Substitutions in a minibinder against an RNA 2',3'-cyclic phosphodiesterase

The starting design is a 71-residue minibinder that lays two strands and two helices against an RNA 2',3'-cyclic phosphodiesterase from Acidobacteriota. Every structure and binding outcome here is computed, not measured.

Target sequence: MRLFIAIDLDQAARAAIAVEQARLKKAIGDRSSLKWVRDEQMHLTLVFLGEVPENRAPRLIDTIERPIDQPPFEASFEGIGTFPPRGAPRVLWIGVAAGAQEMIAVQRELAGRVRQLEIAVEDRTLARWRESGAADRTRVGDAARATTIARIRVGHATLYRSRLSPSGSTYTPLARATLSA

Starting binder: MRELRLYLVNFPAADPEQAEEILEEFHRIALKYGGVPANSVVRPGDRPLSPEEIRRFLEEFVEYLRELARR

Predicted complex (target, then binder):
């Protein structure tokens, strides 16, 4: 089964990001009929586990369900841009301002739990990339400065199962790690 | 110090299986270099990317993230 751990976005944050997506799509113009990410599918991936044998899932669920010894926090999203900076953009990025260090701490805790179970993630595939990443990079597309796009309260992280479907991926929640310091 | 970012991927894929493979590789790359990727949907479109175009994009994105990490 394909697994990842993410922070959920509330509806207000998803809607605010969707407004910014639509604004950028209009500013880029009609060069593409591509559909941008829909708001109902947005979340923040902290840990990517990849393919995990189903017999490992019960231990993983139990470990992830342990509370995180860290208080809930506010995160804010500020700044927006695209990659590549010229031509048809393939990546939209949004900066994380407030709560970035708290989010990194949650990521480290959850990643540490996954490693402690010796779950084989396919991160060896990423090691092959170090030689293939020699292409020069030009500037990232610069959007408007430090305007707060959205705020969320982070009170938990969710372990998801990803499944392929004809219309894209579907996500099933398996466990929650609650922030409870 | 590395800037923490939410990344959204938007490009056409030939089919749902290729879309999932692209998203998996995108997530692995983004997490390795300290980003926080959003879940993005890659869908069949008018002109799906070839396997070579996808590989080139991912290589360019790796180098972009490496450059950000050096700052």
């Amino acid at each position: 089964m394909r697994l990842f751990i993410a922070i959920d976005l509330d509806q207000a944050a998803r809607a605010a990001i969707a407004v910014e997506q639509a604004r950028l799509k209009k500013a880029i113009g009609d060069r593409s009929s591509l559909k941008w990410v829909r708001d109902e599918q947005m979340h923040l991936t902290l840990v990517f586990l990849g393919e995990v044998p189903e017999n490992r899932a019960p231990r993983l669920i139990d470990t992830i369900e342990r509370p995180i010894d860290q208080p809930p926090f506010e995160a804010s999203f500020e700044g927006i841009g695209t990659f590549p900076p010229r031509g048809a953009p393939r990546v939209l990025w949004i900066g994380v301002a407030a709560g970035a260090q708290e989010m990194i701490a949650v990521q480290r805790e959850l990643a540490g739990r996954v490693r402690q179970l010796e779950i084989a993630v396919e991160d060896r595939t990423l090691a092959r990339w170090r030689e293939s990443g020699a292409a020069d990079r030009t500037r990232v597309g610069d959007a408007a400065r430090a305007t707060t796009i959205a705020r969320i309260r982070v009170g938990h992280a969710t372990l998801y199962r990803s499944r392929l479907s004809p219309s894209g991926s579907t996500y099933t929640p398996l466990a929650r790690a609650t922030l409870s310091a | 110090m590395r800037e923490l970012r939410l990344y959204l991927v938007n490009f056409p894929a030939a089919d749902p299986e290729q879309a999932e493979e692209i998203l998996e590789e995108f997530h692995r790359i983004a997490l390795k270099y300290g980003g926080v990727p959003a879940n993005s949907v890659v869908r069949p479109g008018d002109r799906p990317l070839s396997p070579e175009e996808i590989r080139r994009f991912l290589e360019e994105f790796v180098e972009y993230l490496r450059e950000l990490a050096r700052r």

The binder's first strand pairs with the target's backbone at Leu92 and Ile94, and its second at His43 and Thr45. Its first helix runs past the target's Phe48 and Leu164, while its second covers Phe83 and Val91. Each step modifies the parent sequence, meaning the best design so far.

Step 1. L6H + Y64I on the target: probable severe impairment. In the parent, first-strand Leu6 rests against the target's Leu44 and Ile94, and second-helix Tyr64 against its Phe83 and Val140. The variant cannot be placed reliably. A polar histidine among hydrocarbon side chains is a plausible problem, but losing the tyrosine ring could matter too.

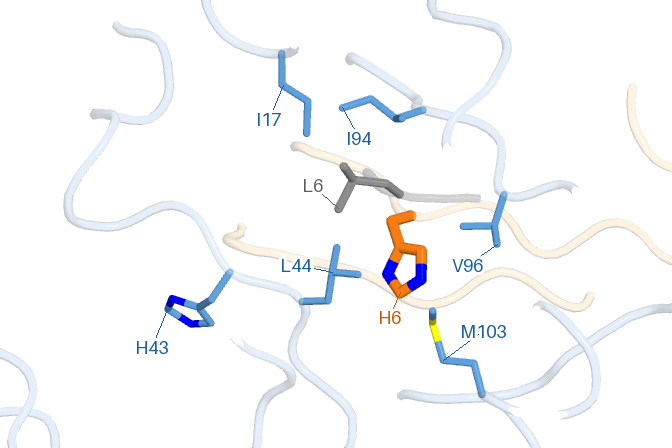
L6H near the target's Leu44, Ile94 and Val96, with the old side chain gray, the new one orange and target residues blue. Each close-up shows one of several predicted models, with close polar atoms joined by dashes; a bond that most other predictions lack is treated as absent in the text.

Step 2. The E20F variant, set against the parent, is predicted to be a weaker binder. Glu20, in the first helix, hydrogen bonds to the target's Ser162 and Ser169 and leans on its Leu164. Phenylalanine cannot make those bonds, which may be why no dependable binding position emerges.

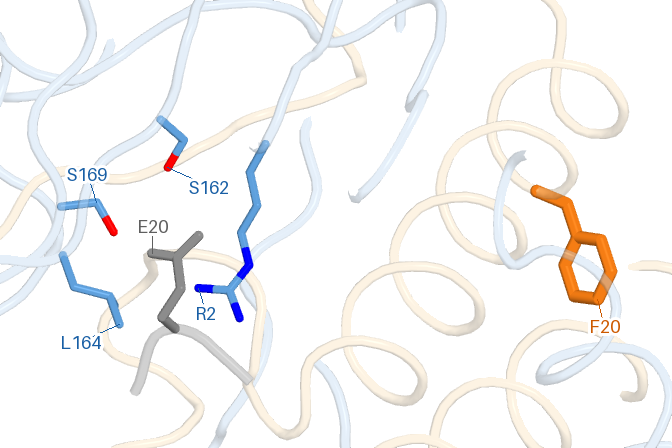
E20F laid onto the parent's pose, near target Ser162, Leu164 and Ser169.

Step 3. With N39A installed, the binder is expected to be about equivalent. Second-strand Asn39 hydrogen bonds to the backbone of target Gln41 and touches Tyr171. Alanine gives up both, but keeps the backbone pairing with His43 and contacts Met42, so the amide appears dispensable. The parent stays as it is.

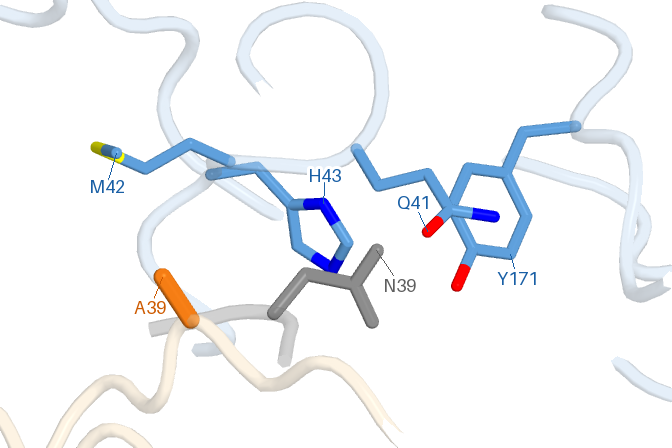
N39A beside target Gln41, Met42, His43 and Tyr171.

Step 4. Predicted affinity following V36I turns out higher. Val36, in the second strand, sits against the target's Leu44 and Met103. Isoleucine keeps both and also reaches Leu46, so its extra carbon probably fills this hydrophobic patch better while retaining the β-branching that suits strands. This variant becomes the parent sequence.

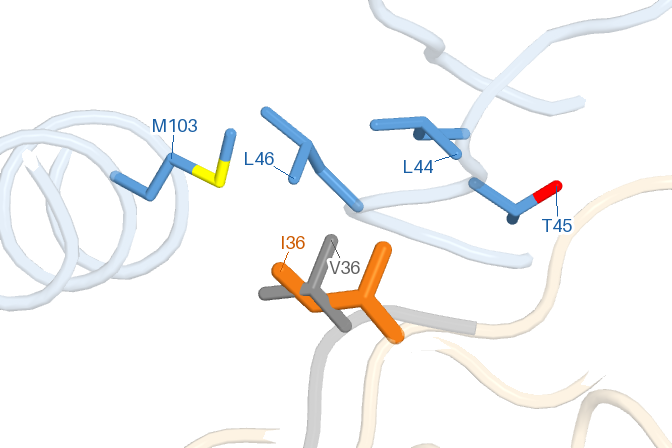
V36I among target Leu44, Leu46 and Met103.

Step 5. R5A is a probable major setback. First-strand Arg5 lies against the target's Trp93, a good partner for a long, cationic side chain. Ala5 loses that contact and instead makes a backbone hydrogen bond with Ile94. The binder shifts, with its Leu4 leaving target Val96 and Ala100, which suggests the arginine helps hold the strand in position.

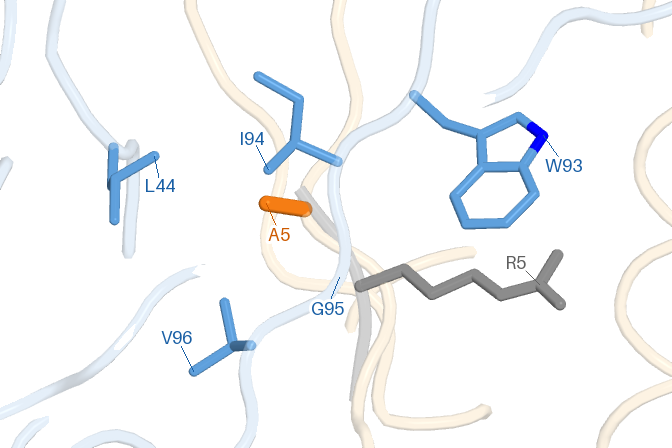
R5A beside target Trp93, Ile94 and Val96.

Step 6. The E17D + F26G variant is modelled as a far weaker binder. Both positions are in the first helix, where Glu17 touches the target's Leu164 and Phe26 its Val91. The variant has no trustworthy placement. Glycine removes a hydrophobic contact, and both new residues favor helices less than the old ones, so either could be responsible.

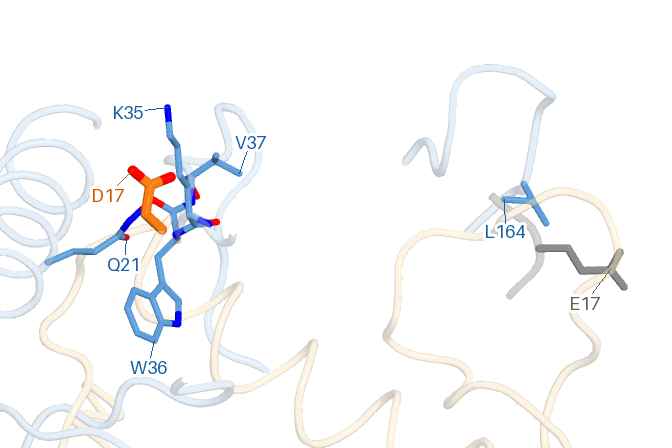
E17D laid onto the parent's pose, near target Lys35, Trp36 and Leu164.

Step 7. With Y33F + F61Y installed, the binder is expected to be greatly inferior. First-helix Tyr33 has no consistent target contact, while second-helix Phe61 meets the target's Phe83 and Val91. The modelled complex becomes unreliable. A new hydroxyl may be unwelcome in that nonpolar cluster, though the one removed from position 33 could matter to the binder's own fold.

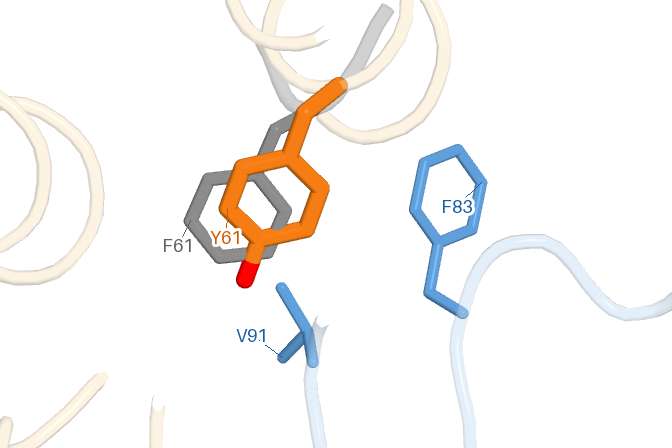
F61Y beside target Phe83 and Val91.

Step 8. Computed affinity after N10W comes out lower. Asn10, in the loop after the first strand, hydrogen bonds to the backbones of target Lys35 and Arg90 and touches Trp36. Tryptophan instead contacts Ile17, Met42, Leu92 and Ile94, and pairs with the Leu92 backbone. The binder moves, and its Leu4 loses target Met103, so accommodating the large ring seems to cost more than it gains.

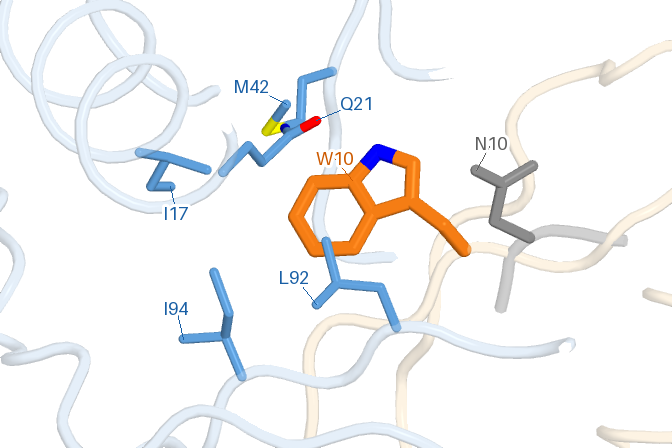
N10W with the old binder laid onto the new pose, near target Ile17, Met42, Leu92 and Ile94.

Step 9. E17H + S40D brings a probable steep drop in binding. His17 only grazes the target's Leu164, which Glu17 rests against. Loop residue 40, without a regular partner as serine, meets target Val37 as aspartate. The binder's Glu20 also loses its bond to Ser169, and its Arg28 leaves Phe48. A loosened first helix may explain the result, but neither substitution is isolated.

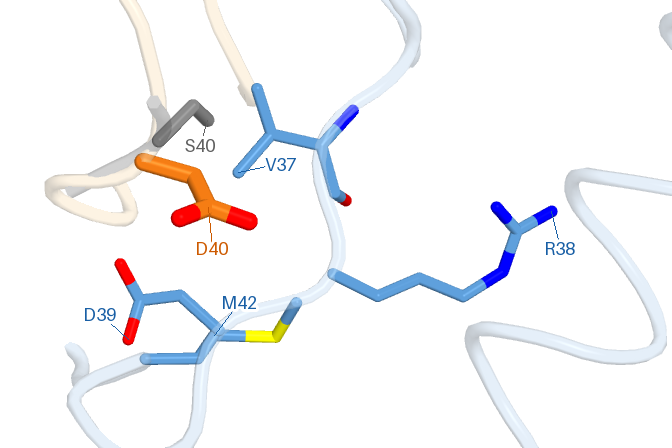
S40D near target Val37, Arg38 and Asp39.

Step 10. The L31H variant is predicted to bind more weakly than the parent. First-helix Leu31 sits on the target's Thr45, Leu46 and Phe48. Histidine adds a hydrogen bond to the Thr45 backbone and touches Val47, but loses Leu46, while the binder's Phe26 comes off Val91. The new bond apparently does not make up for a poorer fit.

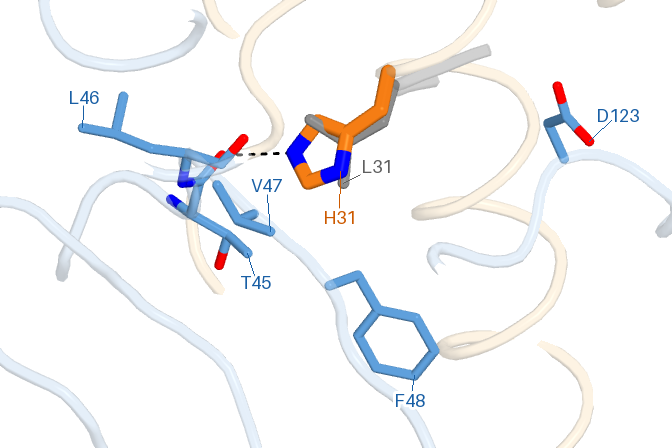
L31H beside target Thr45, Leu46, Val47 and Phe48.

Step 11. With L31F, expect an inferior binder. Phenylalanine keeps leucine's target partners and adds Val47, yet the binder's Glu20 loses a salt bridge to target Arg2 and its Arg28 leaves Phe48. Since polar and nonpolar rings both fare worse here, leucine's shape probably matters to how the helix sits.

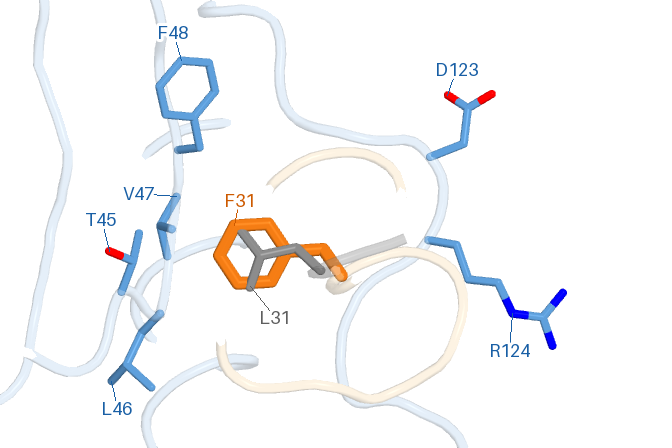
L31F against target Thr45, Leu46, Val47 and Phe48.

Step 12. Predicted affinity following A38S + V41A is much lower. Second-strand Ala38 just brushes the target's Met42, His43 and Leu44, and Val41, in the next loop, touches its Val37. No convincing arrangement is found for the variant. Both substitutions reduce hydrophobicity, but such light contacts do not readily explain so large a loss.

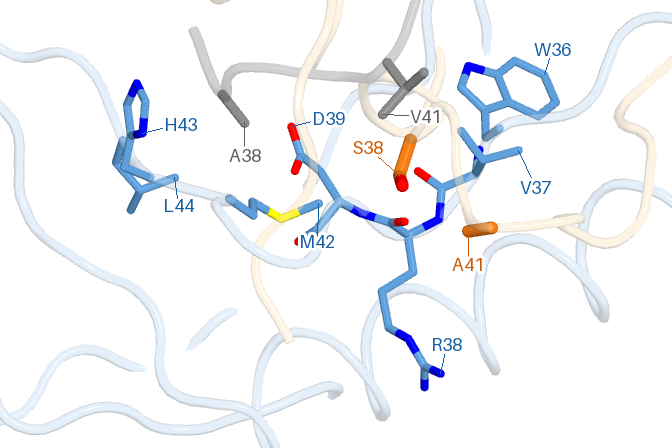
A38S + V41A laid onto the parent's pose, near target Val37, Met42, His43 and Leu44.

Step 13. E24D + F26N on the target: probable heavy impairment. In the first helix, Glu24 forms a salt bridge with target Arg2 and lies against Phe48, while Phe26 meets Val91. The variant's position is uncertain. Aspartate keeps the charge with less reach, and asparagine puts a polar group beside a valine, so either may contribute.

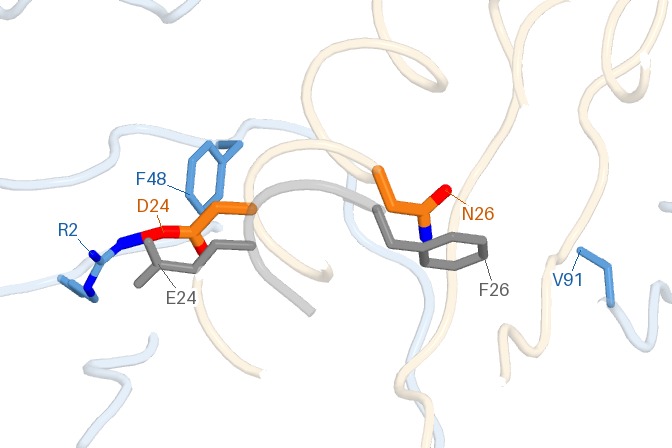
E24D + F26N with target Arg2, Phe48 and Val91.

Step 14. Against the parent, the L6I + L8I variant is predicted to be a far stronger binder. Both first-strand positions keep their backbone bonds, to target Ile94 and Leu92 respectively. Ile6 retains Leu44, Phe77 and Val96 but no longer rests on Ile94, and Ile8 trades Trp36 for Leu92. The binder's Pro16 also gains target Pro166, and its His27 gains Thr45. Isoleucine's preference for strands may steady the pairing, though the credit cannot be split. Both substitutions are carried forward.

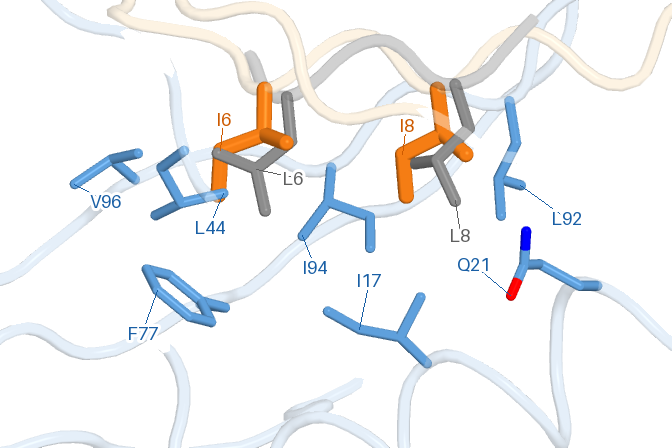
L6I + L8I among target Leu44, Phe77, Leu92, Ile94 and Val96.

Step 15. With F11D + V41K installed, the binder is expected to be much poorer. These loop residues start out against the target, Phe11 on Arg90 and Val41 on Trp36. Neither charged replacement keeps a lasting contact, even though aspartate might have paired with the arginine. The binder shifts and its Ile36 loses target Met103. Both charges may prefer water to these surfaces.

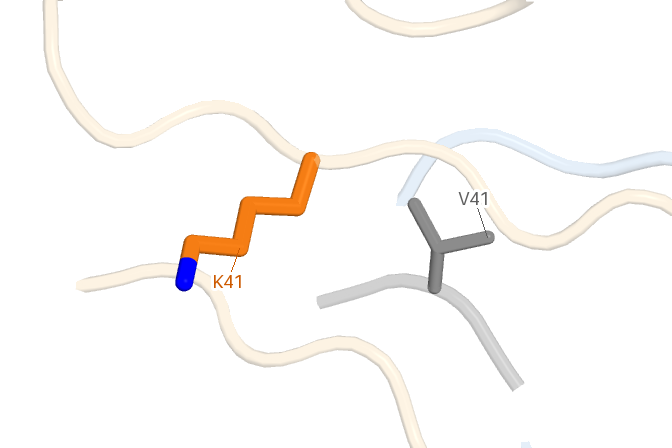
V41K with the old binder laid onto the new pose, and no target residue close enough to draw.

The best design overall comes from step 14 and carries L6I + L8I + V36I. It is predicted to bind far better than the start, with a confidently modelled interface.

Final binder: MRELRIYIVNFPAADPEQAEEILEEFHRIALKYGGIPANSVVRPGDRPLSPEEIRRFLEEFVEYLRELARR

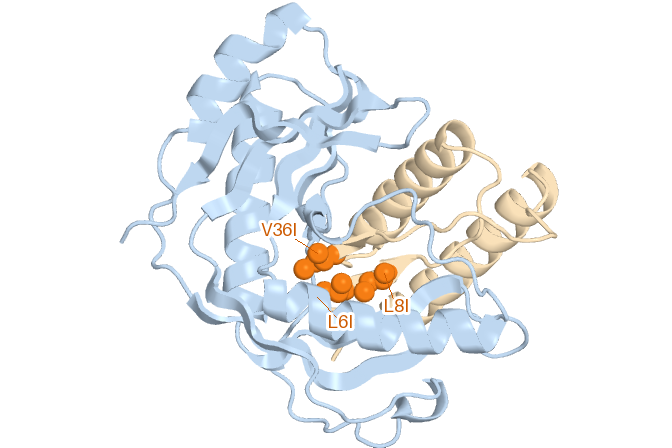
The final complex, with the target pale blue, the binder pale orange and side chains that differ from the start as orange spheres.

For this target, the predictions favor two paired strands carrying branched hydrocarbon side chains: isoleucine at binder positions 6 and 8 (tested together), facing target Leu44, Phe77, Leu92 and Val96, and at 36, facing Leu44, Leu46 and Met103. They also favor keeping the binder's Arg5 on target Trp93, Glu20 by Ser169, Leu31 on Phe48 and a small residue such as asparagine at 10. Position 39 tolerates alanine.

On the less direct evidence of paired substitutions, it looks best to keep the binder's Phe26, Phe61 and Tyr64 over target Val91 and Phe83, Glu24 by Arg2, and nonpolar residues at 11 and 41. The predictions argue against shortening Arg5, putting rings at 10, 20 or 31, and bringing polar or charged groups into the hydrophobic contacts.